Client: The target is a UPF0758 domain-containing protein from Deltaproteobacteria bacterium RBG_13_52_11.

Target sequence: MDTAPGQRWRHPGGKLRELGPKNLSDAELLAILISAGIKGKPAEKIAEEILARFGSFKGMVNQPLKKFLEIKGLGAVKIHRIAAAFEIARRMGGRQ

Starting minibinder: SPEAQYRRAEELVRLYVGDDPARVEEATDVIYDALNVALALVPDAPFEDTLRVALEVVFGRRPQ

Structure prediction before any mutation:
């Protein structure tokens, strides 16, 4: 399967360079970690569904992986990217 | 600046993935995205320290 035009996109790495992280909503931050959505469900919709399900980033803490996997468009890779961002934040904001 | 921060992340990512432009860009975007979400959650965190933690969390080790 050739993915050059239809199934891959360029990752210019530029969106956060223009906006800075403090000007982004919680949904926008999650959408960045999700990167790309799936057919018919953009990353922004997946992010909104996460927040609707769990209420907030705080509400996502200690939730079972199965709950995240119930959201169409979230697989292990995207969940791990979200978990990584939270782990970085935990290390920077609290005692280890 | 955001551009300087991205270039700094890219510089350190090369220590983990080498110099292949496509691989560097892909890995840098992963690191930069995770880093900036973390900085949004902990606004007082210093950029350079947070970047180094991001590399450890994502790659599982410190750079060479």
């Amino acid at each position: 399967m050739d993915t050059a035009p239809g199934q891959r996109w360029r990752h210019p790495g530029g969106k956060l360079r223009e906006l800075g992280p403090k000007n982004l909503s919680d949904a926008e931050l999650l959408a960045i970690l999700i990167s790309a959505g799936i057919k018919g469900k953009p990353a922004e919709k997946i992010a909104e569904e996460i927040l609707a399900r769990f209420g907030s980033f705080k509400g996502m803490v200690n939730q079972p992986l199965k709950k995240f996997l119930e959201i169409k468009g979230l697989g292990a890779v995207k969940i791990h990217r979200i978990a990584a961002a939270f782990e970085i934040a935990r290390r920077m904001g609290g005692r280890q | 600046s955001p551009e300087a921060q991205y270039r700094r992340a890219e510089e350190l990512v090369r220590l983990y993935v080498g110099d292949d432009p496509a691989r560097v860009e892909e890995a840098t975007d992963v690191i930069y995205d995770a880093l900036n979400v973390a900085l949004a959650l902990v606004p007082d965190a210093p950029f350079e320290d947070t970047l180094r933690v991001a590399l450890e969390v994502v790659f599982g080790r410190r750079p060479q």

Consultant: All structures and outcomes here are computed, not measured, so real binding may differ.

Client: Is swapping the binder's Pro2 to Tyr, Ala34 to Leu and Leu41 to Met deleterious to binding?

Consultant: Yes, strongly, by prediction. In the starting design, our reference, Pro2 in helix 1 meets the target's Arg17. In helix 2, Ala34 grazes the target's Leu33, Ala85 and Ile88, while Leu41 nestles against its Phe57, Phe86 and Ala89. The variant has no reliable placement, so there are no new contacts to explain the loss.

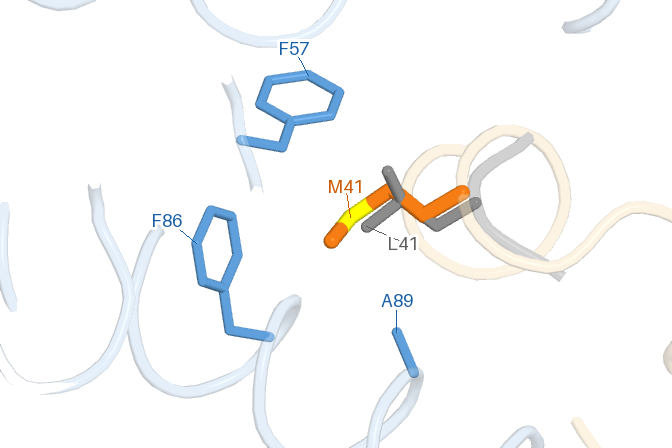
Leu41 to Met beside Phe57, Phe86 and Ala89, with the old side chain gray, the new one orange and target residues blue. The close-ups each come from a single predicted structure, whose polar contacts are dashed; some don't hold up in repeat predictions, and the text doesn't count them.

Client: After Pro2 to Tyr, Ala34 to Leu and Thr50 to Val, does binding go down?

Consultant: Yes, predicted binding drops sharply. Thr50, in helix 3, rests on the target's Met92. Valine keeps its branched shape but lacks the hydroxyl. No dependable complex emerges, and the three swaps cannot be judged separately.

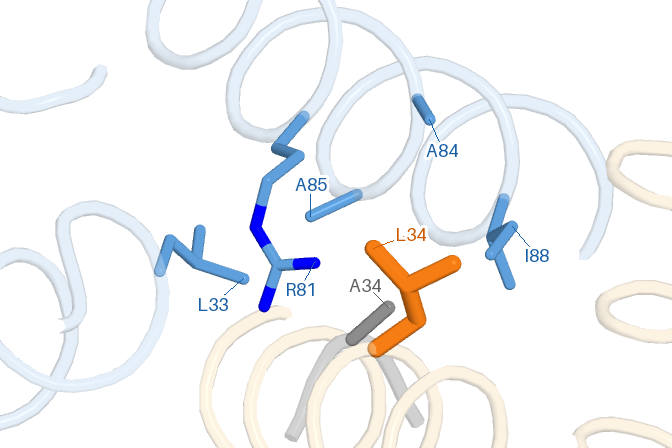
Ala34 to Leu, with the target's Leu33, Arg81, Ala84, Ala85 and Ile88.

Client: Is the target bound less tightly after Pro2 to Tyr, Ala40 to Gly and Thr50 to Val?

Consultant: Yes, far less tightly in the model. Ala40 in helix 2 touches Pro21 in a target loop, and glycine removes that methyl group. With the variant's position uncertain, the contacts cannot show whether this matters.

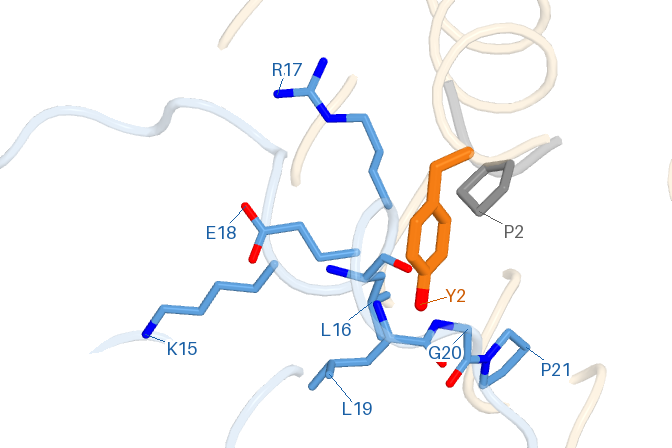
Pro2 to Tyr near the target's Leu16, Arg17 and Pro21, overlaid on the reference pose.

Client: Suppose Ala34 to Asn, Asp49 to Pro and Thr50 to Ile are introduced. What happens to binding?

Consultant: It probably weakens greatly, and no clear binding arrangement is found. Asparagine puts a polar amide by a largely hydrophobic patch. Asp49 only brushes the target's Met92, but proline could disturb helix 3, and isoleucine enlarges the neighboring contact with Met92. Any of these might contribute.

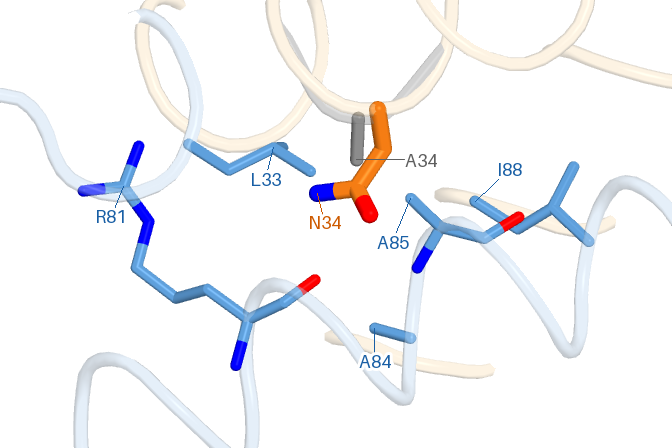
Ala34 to Asn near the target's Leu33, Ala85 and Ile88, overlaid on the reference pose.

Client: Are Glu3 to Tyr and Ala54 to Ile harmful?

Consultant: Yes, the predicted harm is large. Glu3 in helix 1 hardly reaches the target's Arg17, whereas Ala54 in helix 3 lies against its Ile88. The variant does not dock convincingly. An alanine in direct contact may mark a space too tight for a branched side chain.

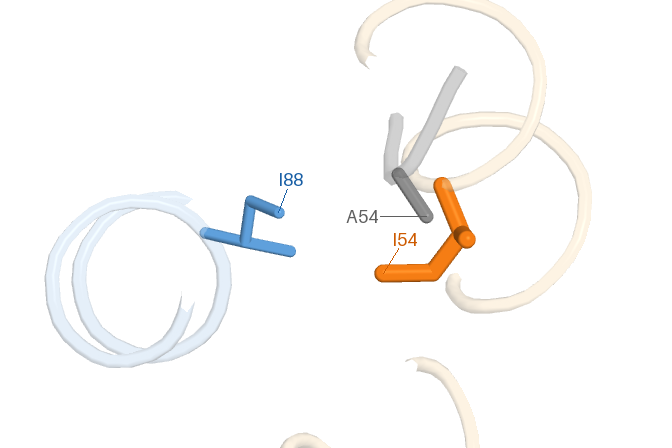
Ala54 to Ile beside the target's Ile88.

Client: Does binding fall with Tyr6 to Arg, Leu39 to Tyr and Glu56 to Tyr?

Consultant: Yes, steeply, as modelled, and the placement becomes unreliable. Leu39 has no lasting target contact here. Tyr6 leans on the target's Arg17, so arginine would bring like charges together. Glu56 in helix 3 forms a salt bridge with the target's Arg91, which uncharged tyrosine cannot replace. Both electrostatic changes are plausible causes.

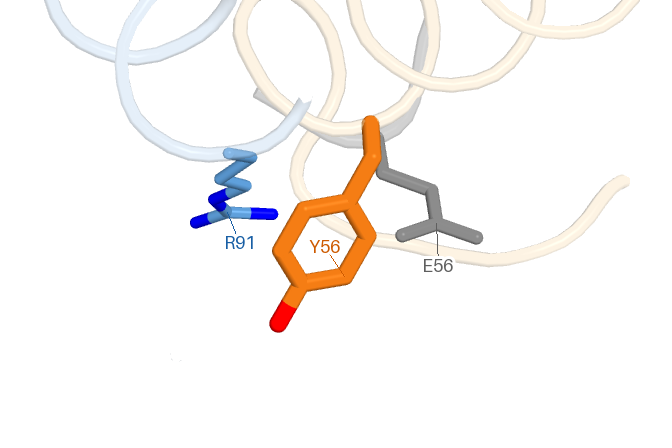
Glu56 to Tyr by the target's Arg91, overlaid on the reference pose.

Client: Is the hold looser after Val30 to Ile, Val37 to Leu and Val57 to Leu?

Consultant: Yes, it is expected to be much looser. Val30 just skims the target's Arg81, but the other valines are well embedded: Val37 against its Leu29, Leu33 and Ala85, and Val57 against its Ala84, Glu87, Ile88 and Arg91. No trustworthy pose results. All three swaps stay hydrophobic while adding a carbon, suggesting that size and shape matter.

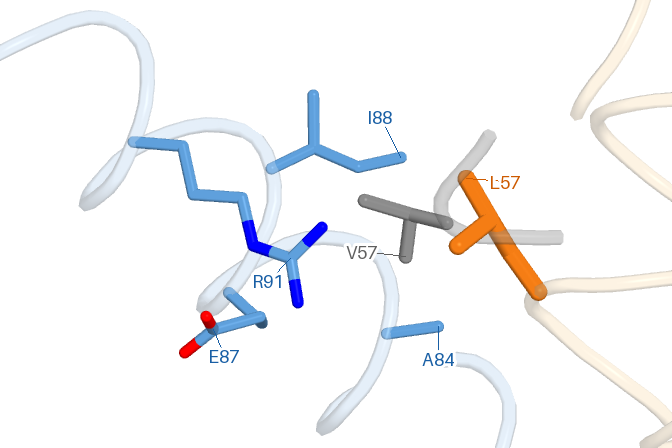
Val57 to Leu among the target's Ala84, Glu87, Ile88 and Arg91.

Client: What happens with Pro2 to Ile, Leu35 to Phe and Ala54 to Val?

Consultant: Binding likely becomes much weaker, with no settled position on the target. Pro2 contacts the target's Arg17, and Leu35 lightly touches its Ile88. Ala54 meets that same Ile88, so even valine may crowd it, although the accompanying swaps leave that unproven.

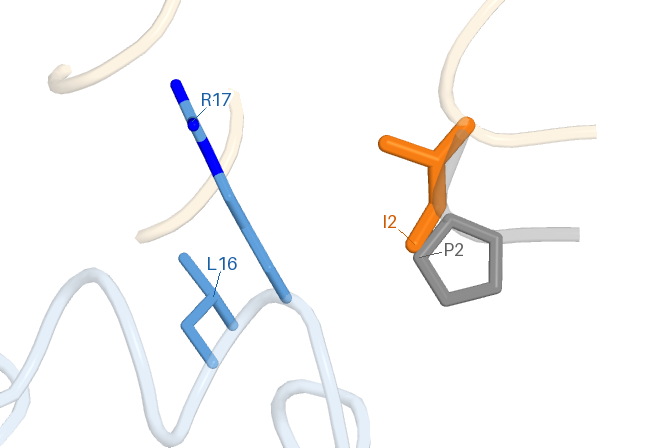
Pro2 to Ile next to the target's Leu16 and Arg17.

Client: Are Asp33 to Glu and Pro46 to Ile deleterious?

Consultant: Yes, severely, according to the prediction. The binder's Asp33 in helix 2 sits against the target's Ile32, and glutamate keeps the charge but lengthens the reach. Pro46 scarcely touches the target's Met92, yet may stiffen the loop before helix 3. Without a credible complex, the cause stays open.

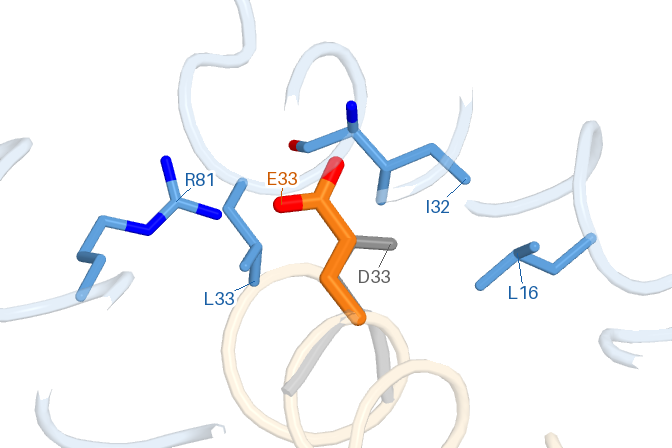
Asp33 to Glu near the target's Leu16, Ile32, Leu33 and Arg81, overlaid on the reference pose.

Client: After Pro2 to Glu, Tyr6 to Lys and Val58 to Leu, does binding decline?

Consultant: Yes, predicted binding goes down. Leu58 in helix 3 reaches the target's Ala84 more fully than valine does. However, Pro2 and Tyr6 both lie on the target's Arg17, whereas Glu2 only grazes it and Lys6 has no steady partner. Loosening helix 1 seems to outweigh the gain, and an opposite charge at position 2 does not secure Arg17 here.

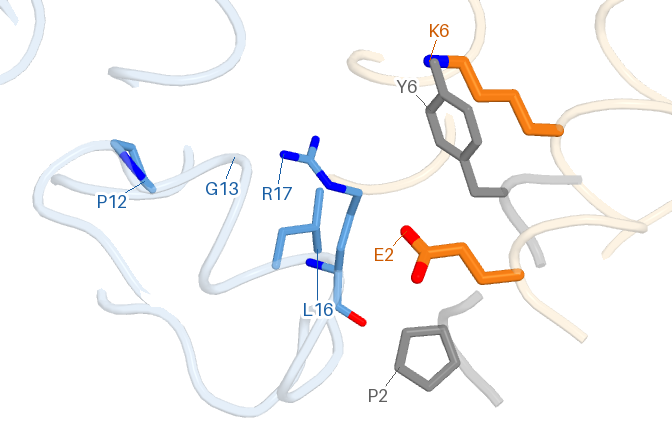
Pro2 to Glu and Tyr6 to Lys, with the target's Pro12, Gly13, Leu16 and Arg17.

Client: Is the target held less tightly after Asp33 to Leu and Thr50 to Val?

Consultant: Yes, much less in the prediction, which gives no firm placement. Leucine might seem suited to the target's Ile32, and valine to its Met92, but both remove polar groups. Asp33 lies near the target's Arg81, where negative charge could be useful. Neither swap is isolated.

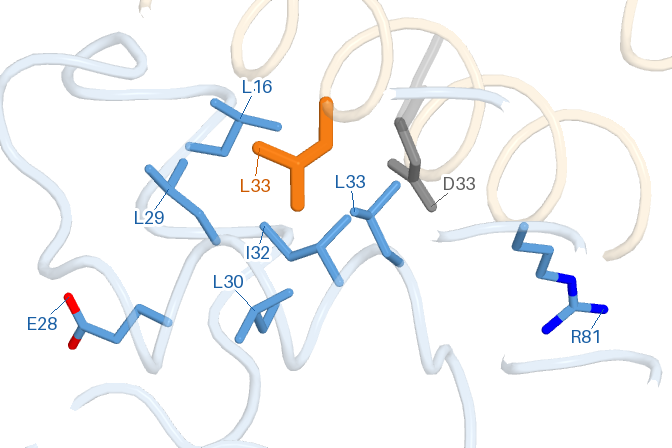
Asp33 to Leu, with the target's Leu16, Leu29, Ile32, Leu33 and Arg81.

Client: Suppose we take Val37 to Ala and Asp49 to Glu. How does binding respond?

Consultant: It probably falls a long way, and the docking is uncertain. Asp49 is peripheral and the swap keeps its charge, so suspicion falls on position 37. Alanine would leave a gap by the target's Leu29, Leu33 and Ala85. Since the leucine variant also fares badly, valine may be the size that fits.

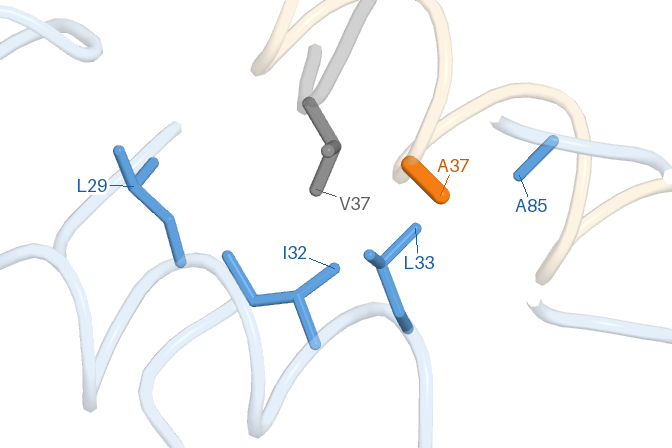
Val37 to Ala facing the target's Leu29, Ile32, Leu33 and Ala85.

Client: Is the combination of Ala34 to Leu, Ala40 to Gly and Leu41 to Met detrimental?

Consultant: No, it is predicted to be advantageous, and it becomes the reference. Where alanine makes glancing contact, Leu34 spreads over the target's Arg81, Ala84, Ala85 and Ile88, plausibly filling spare room. Met41 keeps leucine's partners, Phe57, Phe86 and Ala89. Gly40 only brushes the target's Pro21 and Leu29, but the binder's Leu39 now meets Pro21 and its Pro43 meets Lys22, while its Ala38 loses the target's Ala89. Perhaps glycine lets helix 2 settle differently. Each swap also appears in a much poorer variant, so the combination seems to matter.

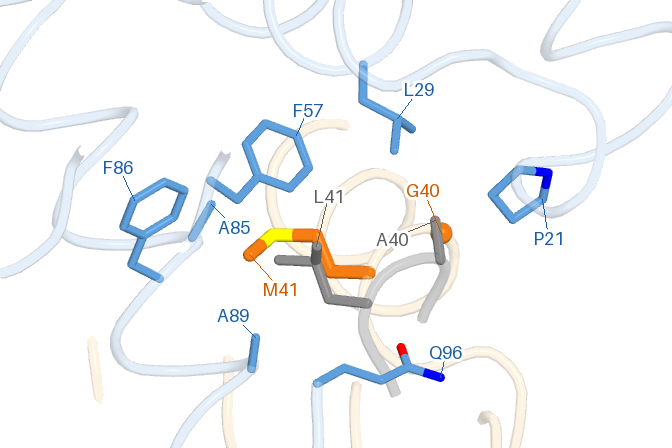
Leu41 to Met and Ala40 to Gly, with the target's Pro21, Leu29, Phe57, Phe86 and Ala89.

Client: From there, does binding go down with Pro2 to Tyr, Glu26 to Gly and Asp44 to Ser?

Consultant: No, predicted binding goes up instead, making this the new reference. Pro2 by now hardly touches the target's Arg17, and Tyr2 restores close contact, as suits a flat ring beside arginine. Positions 26 and 44 have no steady target contact before or after. Tyrosine is the visible explanation, though removing two negative charges may contribute, and the earlier Tyr2 variants show that it is not sufficient in every setting.

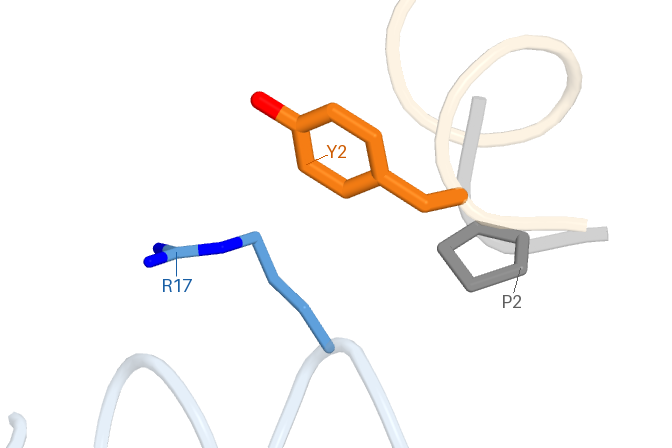
Pro2 to Tyr beside the target's Arg17.

Client: Is the target bound less tightly after Ile31 to Val and Tyr32 to Asn?

Consultant: No, more tightly in the model, and both swaps carry into the reference. The contacts do not explain the gain. Neither helix 2 position steadily touches the target before or after, since Tyr32 has already lost its original contact with Leu16 and Arg17. The binder's Val57 even loses touch with the target's Arg91. An indirect effect on the binder's fold is possible.

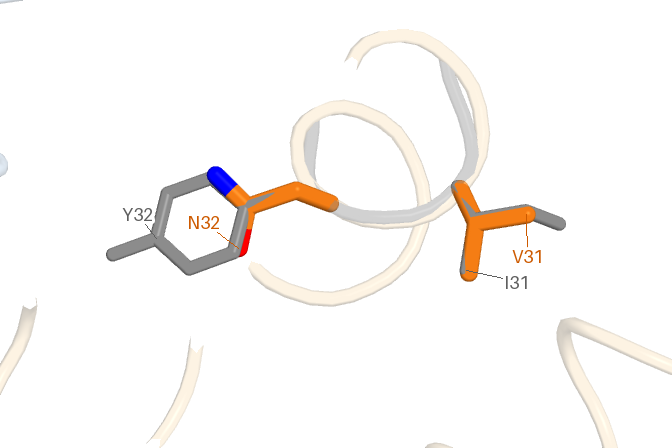
Tyr32 to Asn and Ile31 to Val, with no target residue close enough to be drawn.

Client: Suppose Pro46 to Ser, Val53 to Leu and Glu56 to Phe are added. What follows?

Consultant: Binding probably weakens drastically, with no reliable pose. Val53 in helix 3 fits among the target's Ile88, Arg91 and Met92, where leucine may be too long. Phenylalanine cannot keep the salt bridge from Glu56 to Arg91, and serine may relax the loop. The three effects cannot be separated.

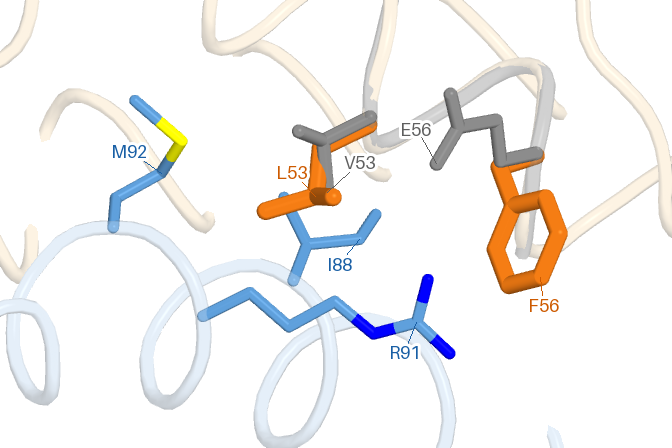
Val53 to Leu and Glu56 to Phe by the target's Ile88, Arg91 and Met92, overlaid on the reference pose.

Client: Are Tyr2 to Gly, Met41 to Leu and Ser44 to Asp deleterious?

Consultant: Yes, the computed loss is large. Tyr2 covers the target's Leu16 and Arg17 in the reference, and glycine lets go of both. Leu41 retains methionine's contacts with Phe57, Phe86 and Ala89 and adds Leu29, while position 44 stays clear of the target. The missing ring is therefore the likeliest cause, though it is not tested alone.

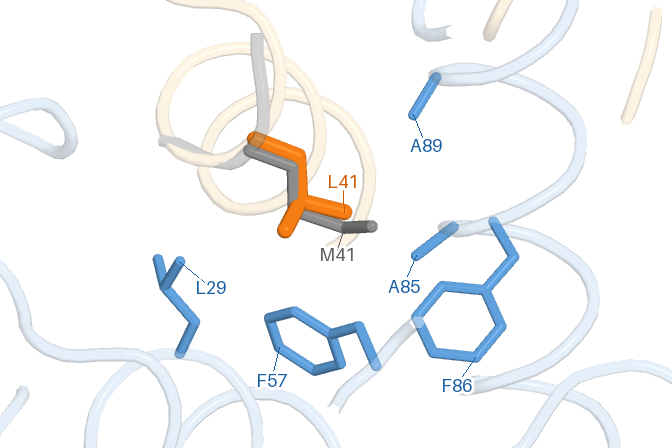
Met41 to Leu among the target's Leu29, Phe57, Ala85, Phe86 and Ala89.

Client: Does binding drop after Ala54 to Trp and Glu56 to Trp?

Consultant: Yes, it is expected to drop heavily, and no convincing complex forms. One tryptophan puts a bulky double ring where a methyl group meets the target's Ile88. The other removes the charge that pairs with its Arg91. Both fit the earlier losses at these positions.

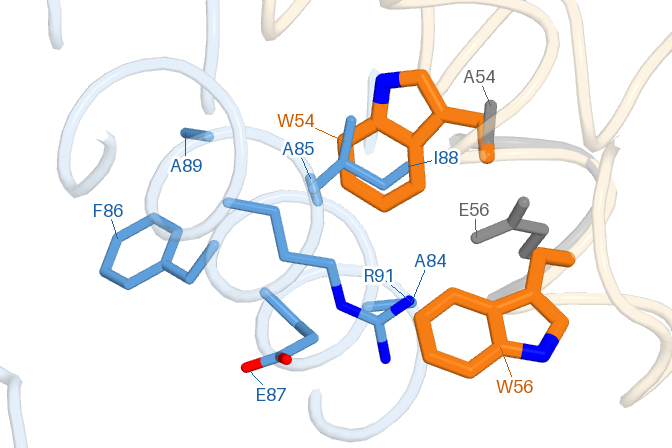
Ala54 to Trp and Glu56 to Trp near the target's Ala84, Glu87, Ile88 and Arg91, overlaid on the reference pose.

Client: Is the hold weaker with Pro43 to Glu and Ala54 to Trp?

Consultant: Yes, far weaker by prediction, again without a dependable placement. Pro43, in the loop after helix 2, rests against the target's Lys22 and hydrogen-bonds to it through the backbone. Glutamate offers a complementary charge but gives up proline's rigidity. Glu56 is intact this time, which strengthens the suspicion that position 54 cannot take bulk.

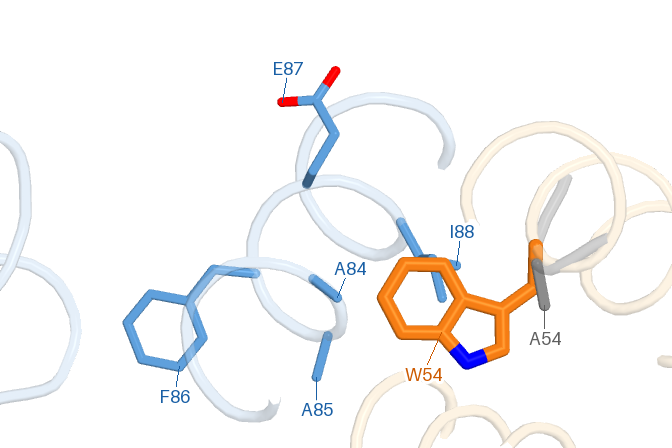
Ala54 to Trp near the target's Ala84, Ala85 and Ile88, overlaid on the reference pose.

Client: Which design is best overall?

Consultant: The current reference, which is predicted to bind far better than the start, with a confidently modelled interface. It carries Pro2 to Tyr, Glu26 to Gly, Ile31 to Val, Tyr32 to Asn, Ala34 to Leu, Ala40 to Gly, Leu41 to Met and Asp44 to Ser.

Its sequence: SYEAQYRRAEELVRLYVGDDPARVEGATDVVNDLLNVALGMVPSAPFEDTLRVALEVVFGRRPQ

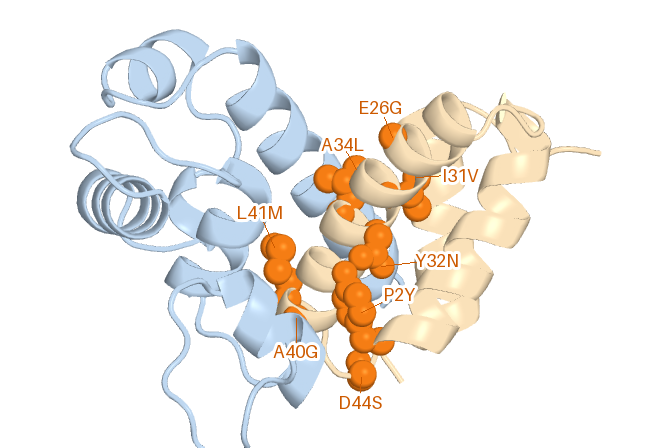
The whole final complex, with the target pale blue, the binder pale orange and side chains that differ from the start as orange spheres.

Client: What does this target want from a binder?

Consultant: The predictions favor closely fitted hydrophobic side chains along the target helix running from Arg81 to Met92. From binder helix 2, Leu34 covers Ala84, Ala85 and Ile88, Val37 fits against Leu29, Ile32, Leu33 and Ala85, and Met41, alongside Gly40, reaches Phe57, Phe86 and Ala89. From helix 3, compact Val53, Ala54 and Val57 surround Ile88, while Thr50 meets Met92.

Around that core, they favor acidic side chains at binder positions 33 and 56, forming salt bridges with the target's Arg81 and Arg91. They also favor tyrosine at position 2 against Leu16 and Arg17, and Leu39 and Pro43 against the Pro21 and Lys22 loop.

They argue against enlarging Ala54, Val53 or Val57, resizing Val37, replacing Asp33 or Thr50, trading Glu56 for an aromatic ring, and stripping helix 1 of its contact with Arg17. Every swap comes with others, so these preferences are inferences from combinations.